The surface covered by this antibody Fv belongs to a NIPSNAP domain-containing protein from Paenibacillus. It takes in two helical stretches, a strand tryptophan and neighbouring loops, and it mixes charged side chains with hydrophobic ones.

Target sequence: MCKVFVEYTIDQENRLTYLYYMQKIIKQTGLELFEGTDQPGLFIEIWSDVNYTDYESMKIERLNPIKGSVWESFEDMILGGLSKLHIWHFSNPHTE

Starting Fv: VH: QVQLQQPGAELVMPGASVKLSCKASGYTFTDYNMHWVKQRPGEGLEWIGEIDPDNGKTNDNQKFKGKATLTVDKSSSTAYMQLSSLTSEDSAVYYCARAKLFLGFITYLDYWGQGTSVTVSS VL: DIQMTQSPSSLSASLGGKVTITCKASQDIRKYLAWYQHKPGKGPRLLIHYASHLQPGIPSRFSGSGSGRDYSFSISNLEPVDIATYYCLQNTYPYTFGAGTKLELK

The predicted pose of the binder on its target:
Amino acid sequence: MCKVFVEYTIDQENRLTYLYYMQKIIKQTGLELFEGTDQPGLFIEIWSDVNYTDYESMKIERLNPIKGSVWESFEDMILGGLSKLHIWHFSNPHTE
Amino acid sequence: QVQLQQPGAELVMPGASVKLSCKASGYTFTDYNMHWVKQRPGEGLEWIGEIDPDNGKTNDNQKFKGKATLTVDKSSSTAYMQLSSLTSEDSAVYYCARAKLFLGFITYLDYWGQGTSVTVSS
Amino acid sequence: DIQMTQSPSSLSASLGGKVTITCKASQDIRKYLAWYQHKPGKGPRLLIHYASHLQPGIPSRFSGSGSGRDYSFSISNLEPVDIATYYCLQNTYPYTFGAGTKLELK
């Protein structure tokens, strides 16, 4: 079982626009989205069952979105820009 | 199950307009963008544009600017494309297709209507 | 706009055989490419998205690969139901299709 975690902070002025985009994505993909209880504007995306190859593709797109992508405008909404977007791939720990 | 229903054929006069329908069922209509595609007889497929049925915003192929207008009726789960100032070049099969996202960024057209054959009489 | 050069324009192959169709993009499309099957009187059917991801319910004898500008689609163990026209679609904005490949069985 594998998960991808994406973390960034959204400027408050962009919060409503950001949540509008994310609602469409959540409904189509089953992505889980959370905001920091003590850190308003800090968001974590959790993507389940994403293999490492697909994670590498996600990382490229999130850091370098193509024209027309739903992520194209994210740099403008993320506090500090895309250099402050962090993305990781996690799998179940091995016991060997 | 996801279905996109289109009328089978339309016979129209040159210079007229026609409004093509695409009735969606089996899913939440406002959650997925609707695309339109043209195929002239003996030719390949050509993308016309897309509409977000939640807010009515469109992304149109510039080639069809002024020719095709995309709209929706949320209450009937129906997408529409109006073709104006019809000429023989507009005689084609027109498909609607639902868009889905893979990994949140890869759009693909997963379900298609059977197409409406538009014939512009000469 | 991105041009998609699809080859060949037509194929003739034997039952049980294998065919390969290619699409070359005029620029890097980063695997934003899908393959469709189209039969007369029906809407296109999605086979493969994101260059290599098989759509659920599509038999594993269909496959796709490629990256950058160069993409391939193959059908192995050909069956009579595979008679159709096949299209690639690049799905960066604006979307463009290959010209199609008509498959016939000998």

Nothing was measured at the bench: both the structures and the changes in binding were computed. Numbering is sequential along each chain. Antibody residues are marked heavy or light, and unmarked numbered residues belong to the target. Each variant was made from, and compared with, the baseline, meaning the best design up to that point.

## Variant 1: light p.Arg30Asn

Asparagine replaced light Arg30 in CDR-L1, which formed a salt bridge with Glu61, hydrogen-bonded to the Asn64 backbone and lay against Ile66. The variant came out far behind in the prediction. No reliable binding pose emerged, but a short, neutral amide probably could not replace arginine's reach and charge.

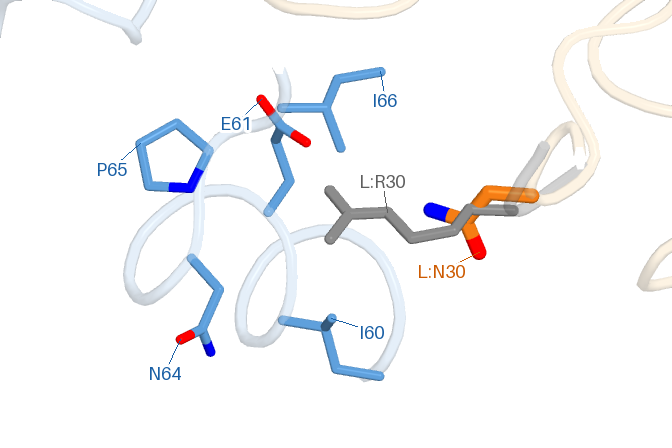
Light p.Arg30Asn, with the old side chain in gray, the new one in orange, and target residues including Glu61, Asn64 and Ile66 in blue. Throughout, dashed lines are the polar contacts of just the one model drawn; the discussion ignores those that don't recur across predictions.

## Variant 2: heavy p.Leu101Gly

This edit removed the side chain of heavy Leu101 in CDR-H3, a residue that rested on Gln28 and bonded to it through its own backbone. Predicted affinity fell. The complex was too uncertain for contacts to be read. Glycine retains the backbone bonding groups, so lost packing or a more flexible loop was the likely cost.

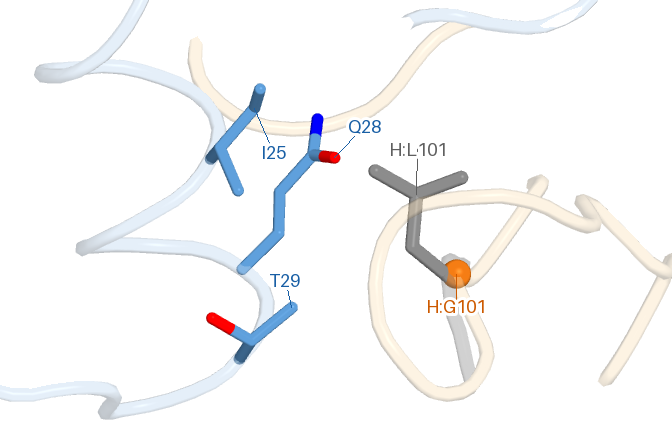
Heavy p.Leu101Gly beside target Ile25, Gln28 and Thr29.

## Variant 3: light p.Tyr95Gly

Light Tyr95 in CDR-L3, which had no consistent contact with the target, became glycine. The variant ranked level with the baseline and was not kept. Glycine made no lasting contact either, suggesting that the ring contributed little to the modelled interface.

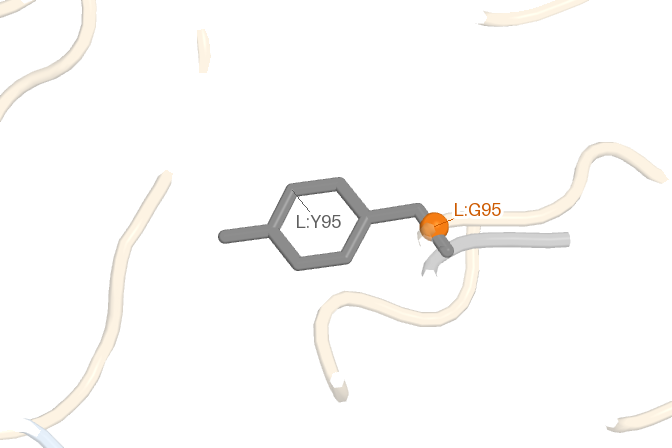
Light p.Tyr95Gly, with no target residue near enough to draw.

## Variant 4: heavy p.Asn33Met

Methionine took the place of heavy Asn33, a CDR-H1 residue without a stable target partner. Predicted affinity hardly moved, and the baseline stood. Methionine found no partner either, while heavy Leu101 gained contact with Thr29 and lost its backbone hydrogen bond to Gln28, changes that may have offset each other.

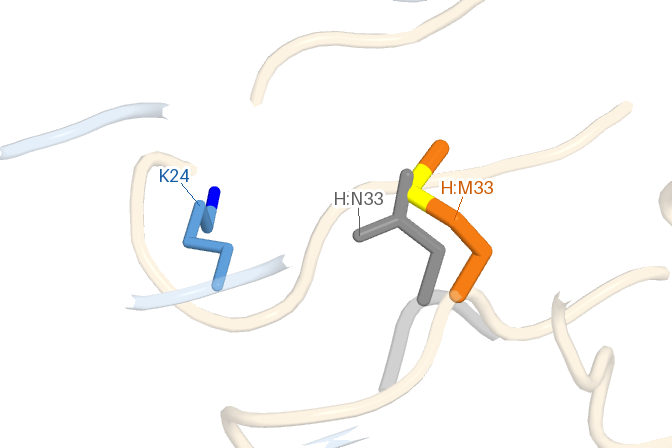
Heavy p.Asn33Met near target Lys24.

## Variant 5: light p.His53Tyr

In CDR-L2, light His53 hydrogen-bonded to Asp54 and was exchanged for tyrosine. This variant scored alongside the baseline and was set aside. Tyrosine kept the bond and also leaned on Asp54, while heavy Leu101 picked up Val70. Either polar ring appeared able to serve the carboxylate.

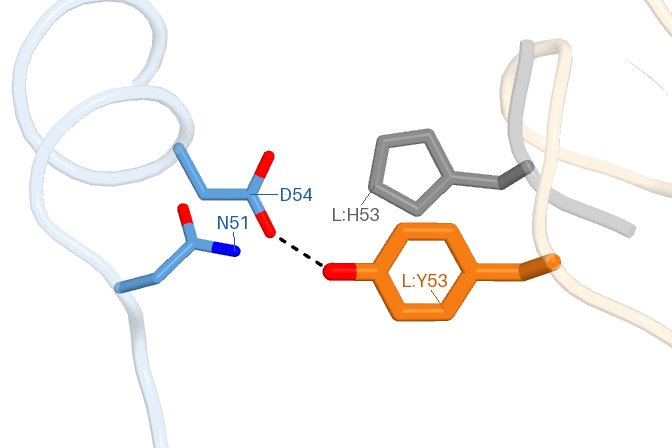
Light p.His53Tyr with target Asn51 and Asp54.

## Variant 6: heavy p.Thr30Pro

Proline was introduced at heavy Thr30 in CDR-H1, which did not regularly touch the target. The prediction was essentially unchanged, so threonine stayed. Proline also remained out of contact, and the loop seemed to tolerate its restricted backbone.

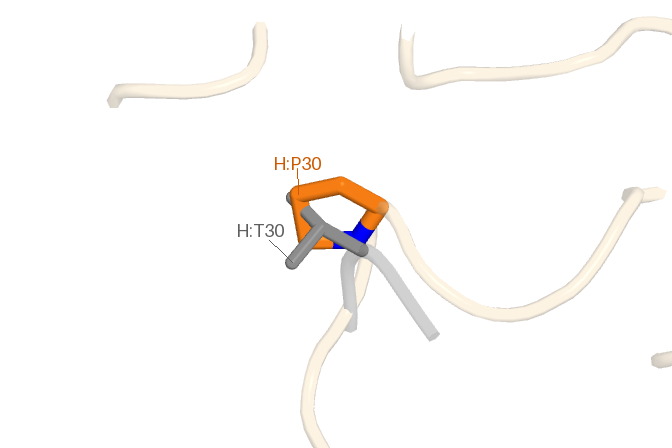
Heavy p.Thr30Pro, with no target residue within drawing range.

## Variant 7: light p.Arg30Ile

Light Arg30, the partner of Glu61, Asn64 and Ile66, was changed to isoleucine. The result was expected to be a weaker binder, and the Fv could not be placed on the target with confidence. Isoleucine might suit Ile66, but it offers neither a charge nor a side-chain hydrogen bond, so hydrophobicity alone was apparently insufficient.

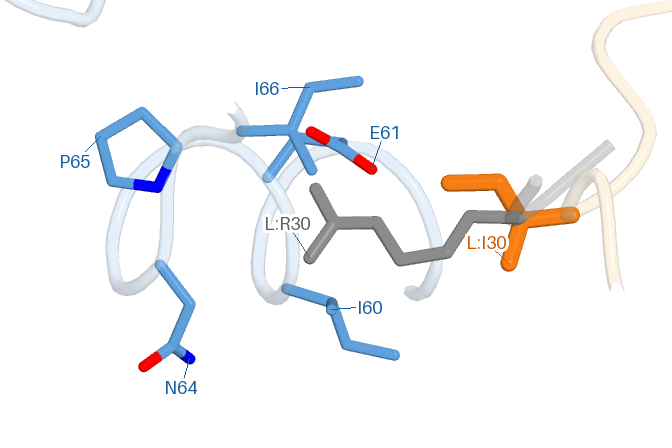
Light p.Arg30Ile facing target Glu61, Asn64 and Ile66.

## Variant 8: light p.Thr92Ala

Light Thr92 in CDR-L3 sat against Ile66 and was trimmed to alanine. The two designs ranked about equally, and the edit was dropped. Alanine only grazed Ile66, which implied that the threonine contact was a minor one.

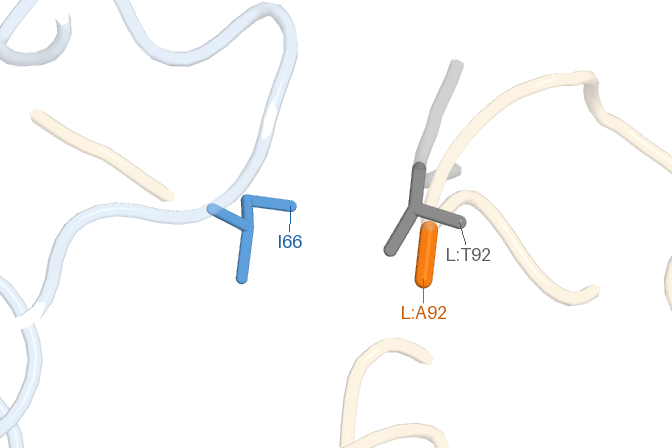
Light p.Thr92Ala next to target Ile66.

## Variant 9: heavy p.Phe105Tyr

This edit added a hydroxyl to heavy Phe105 in CDR-H3, whose ring contacted Ser57, Met58, Glu61 and Trp71. Predicted affinity held steady, leaving the baseline in place. Tyrosine hydrogen-bonded to the backbones of Ser57 and Met58 and still lay against Met58, Glu61 and Trp71. The new bonds may only have repaid the cost of taking the hydroxyl out of water.

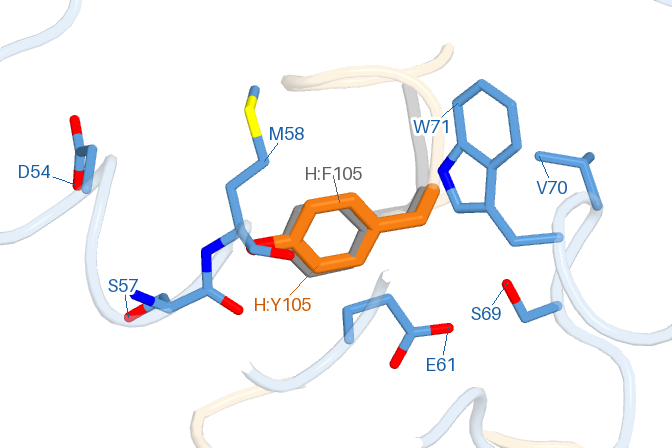
Heavy p.Phe105Tyr among target Ser57, Met58, Glu61 and Trp71.

## Variant 10: heavy p.Tyr32Val

Valine was substituted for heavy Tyr32, which touched Gln28 from CDR-H1. The variant came out even in the prediction and was not adopted. Valine preserved the contact, so an aromatic ring seemed unnecessary there. Heavy Leu101 gained Ile25 but gave up its backbone bond to Gln28.

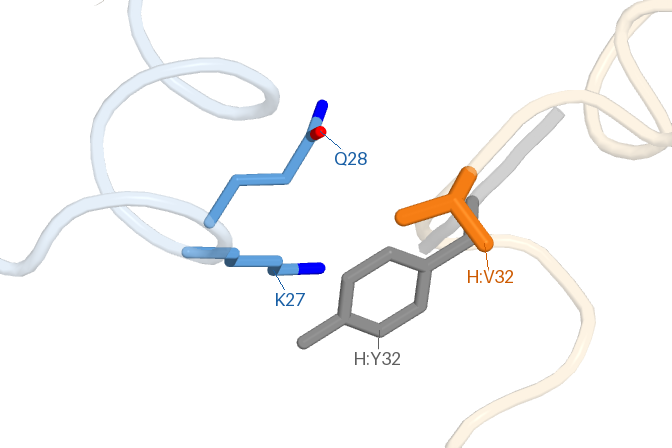
Heavy p.Tyr32Val beside target Lys27 and Gln28.

## Variant 11: heavy p.Phe105Leu

Heavy Phe105, set among Ser57, Met58, Glu61 and Trp71, was changed to leucine. Predicted affinity rose, and this variant became the baseline. Leucine held on to Ser57, Met58 and Glu61 but no longer reached Trp71, while heavy Leu101 gained contacts with Ile25, Thr29 and Val70. A side chain smaller than either aromatic ring may have let CDR-H3 settle more closely, with the benefit appearing elsewhere in the loop.

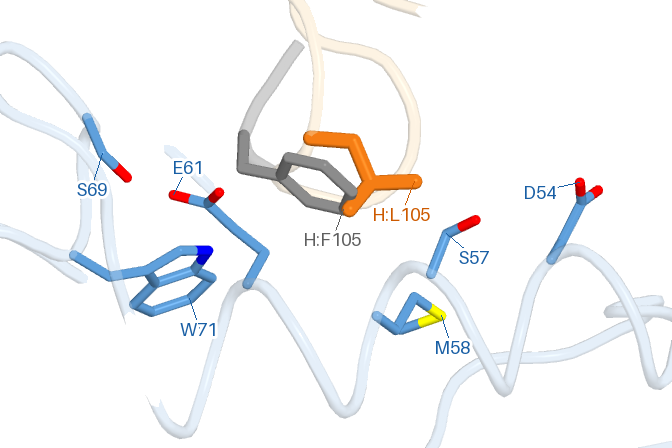
Heavy p.Phe105Leu with target Ser57, Met58, Glu61 and Trp71.

## Variant 12: light p.Arg30Asn

On the baseline carrying heavy Leu105, asparagine again replaced light Arg30, which still engaged Glu61, Asn64 and Ile66. The variant scored below that baseline. Asparagine made no persistent contact, and light Thr92 lost Ile66 as well. The altered CDR-H3 evidently did not make the arginine dispensable.

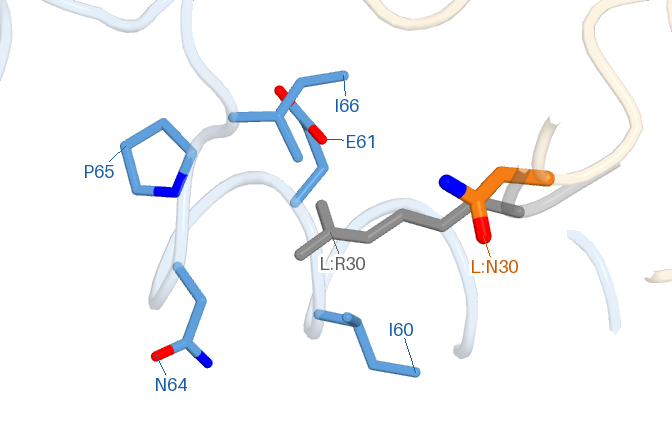
Light p.Arg30Asn near target Ile60, Glu61, Asn64 and Ile66.

## Variant 13: light p.Arg30Lys

Lysine, also positively charged, was placed where light Arg30 met Glu61, the Asn64 backbone and Ile66. It ranked worse, and arginine was retained. Lysine merely brushed Asn64 and Ile66 and formed no salt bridge. Together with asparagine and isoleucine, this pointed to a need for arginine's flat guanidinium group, which can bond to a carboxylate and a backbone carbonyl at once.

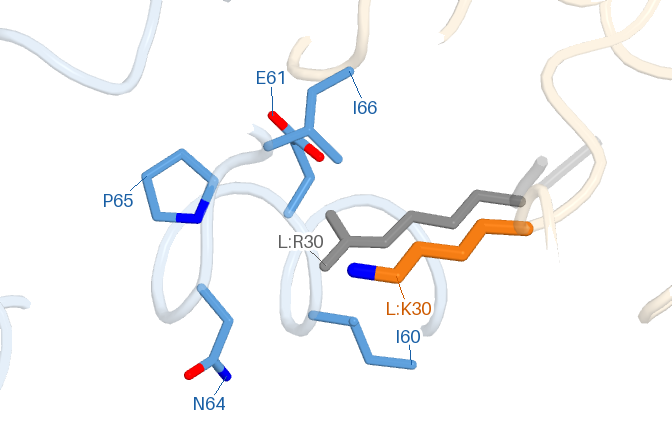
Light p.Arg30Lys opposite target Glu61, Asn64 and Ile66.

## Variant 14: heavy p.Gly104Lys

Heavy Gly104 in CDR-H3, whose backbone hydrogen-bonded to Trp71, was given a lysine side chain. Predicted affinity fell sharply, and no dependable pose remained to inspect. A long, charged side chain probably had no room where the backbone approached the target so closely, or the loop may have required a conformation that glycine adopts more easily.

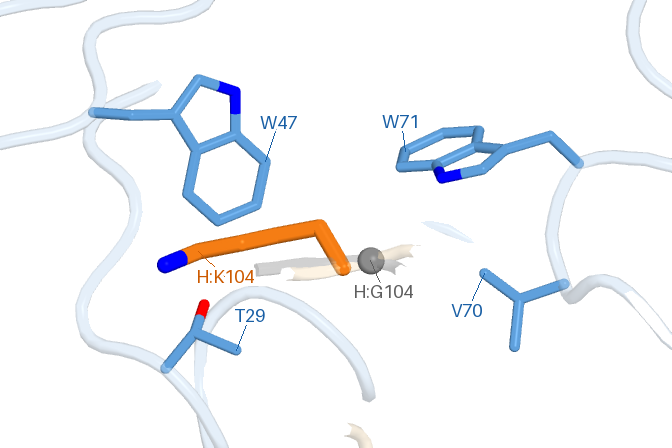
Heavy p.Gly104Lys among target Thr29, Trp47, Val70 and Trp71.

## Variant 15: heavy p.Asp52Tyr

Tyrosine replaced heavy Asp52 in CDR-H2, the salt-bridge partner of Lys24. The variant scored about the same as the baseline and was not carried forward. Tyrosine established no regular contact, and heavy Leu103 lost Val50 and Met58. The contacts did not explain why these losses cost so little.

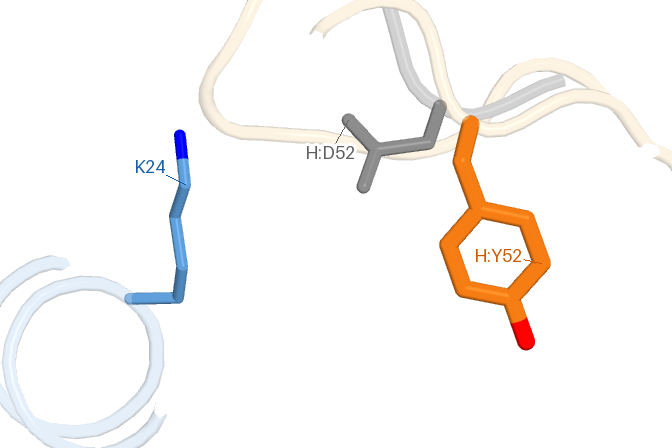
Heavy p.Asp52Tyr near target Lys24.

## Variant 16: light p.Tyr32Arg

Light Tyr32 in CDR-L1, which hydrogen-bonded to Glu61 and rested on Ile66, became arginine. This variant came out ahead in the prediction and took over as the baseline. Arginine formed a salt bridge with Glu61 and lay along Ile66 and Ser69, although light Thr92 lost Ile66 and light Tyr93 lost Gly68. Giving Glu61 a second charged partner, alongside light Arg30, probably outweighed those losses.

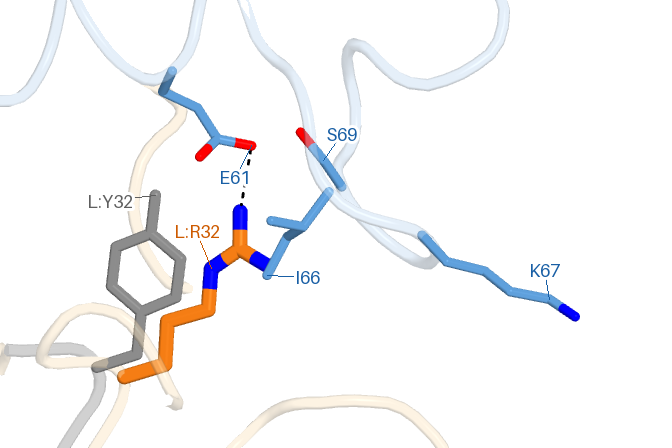
Light p.Tyr32Arg with target Glu61, Ile66, Lys67 and Ser69.

## Variant 17: heavy p.Phe102Trp

Heavy Phe102 in CDR-H3, which only skimmed Asp54, was enlarged to tryptophan. The variant was expected to be a stronger binder, and the edit was kept. Tryptophan made fuller contact with Asp54, suggesting that the larger ring closed a gap against the helix.

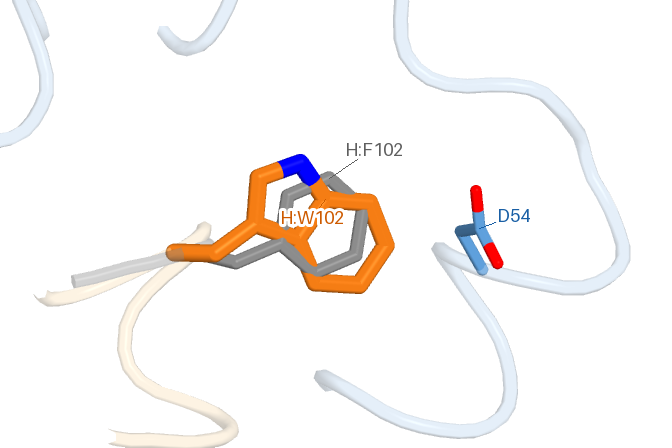
Heavy p.Phe102Trp beside target Asp54.

## The resulting design

The best design combined heavy p.Phe102Trp + heavy p.Phe105Leu + light p.Tyr32Arg. It ranked far better than the starting Fv, and its interface was predicted with confidence.

Final Fv: VH: QVQLQQPGAELVMPGASVKLSCKASGYTFTDYNMHWVKQRPGEGLEWIGEIDPDNGKTNDNQKFKGKATLTVDKSSSTAYMQLSSLTSEDSAVYYCARAKLWLGLITYLDYWGQGTSVTVSS VL: DIQMTQSPSSLSASLGGKVTITCKASQDIRKRLAWYQHKPGKGPRLLIHYASHLQPGIPSRFSGSGSGRDYSFSISNLEPVDIATYYCLQNTYPYTFGAGTKLELK

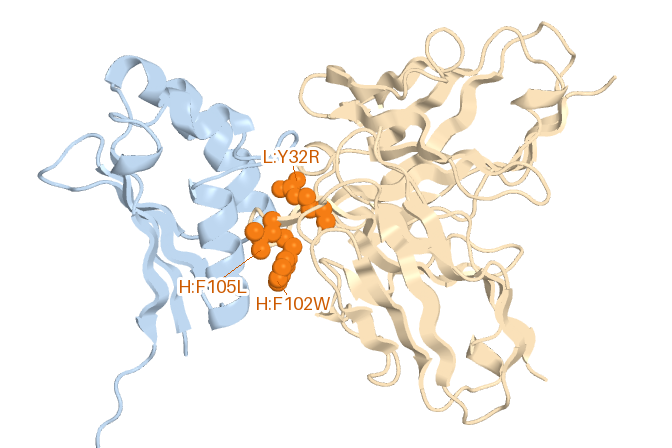
The whole final complex, with the target in pale blue, the Fv in pale orange, and the side chains that differ from the start as orange spheres.

## What the predictions favor

The predictions favored a hydrophobic CDR-H3 fitted closely to the target. In the final model, heavy Leu101 covered Ile25, Gln28, Thr29 and Val70, and the backbone of heavy Gly104 bonded to Trp71. Heavy Leu103, never edited, lay against Trp47, Val50, Asp54 and Met58. The preferred size depended on position: a large ring at heavy 102, but leucine over either aromatic residue tried at heavy 105.

On the light chain, they favored arginines at positions 30 and 32, both pairing with Glu61 and touching Ile66. The single substitutions tried at heavy 30, 32, 33 and 52 and light 53, 92 and 95 made little predicted difference, and extra hydrogen bonds did not guarantee a gain. The edits to avoid, on this computed evidence, were stripping heavy Leu101 to glycine, putting a long charged side chain at heavy Gly104, and replacing light Arg30, even with lysine.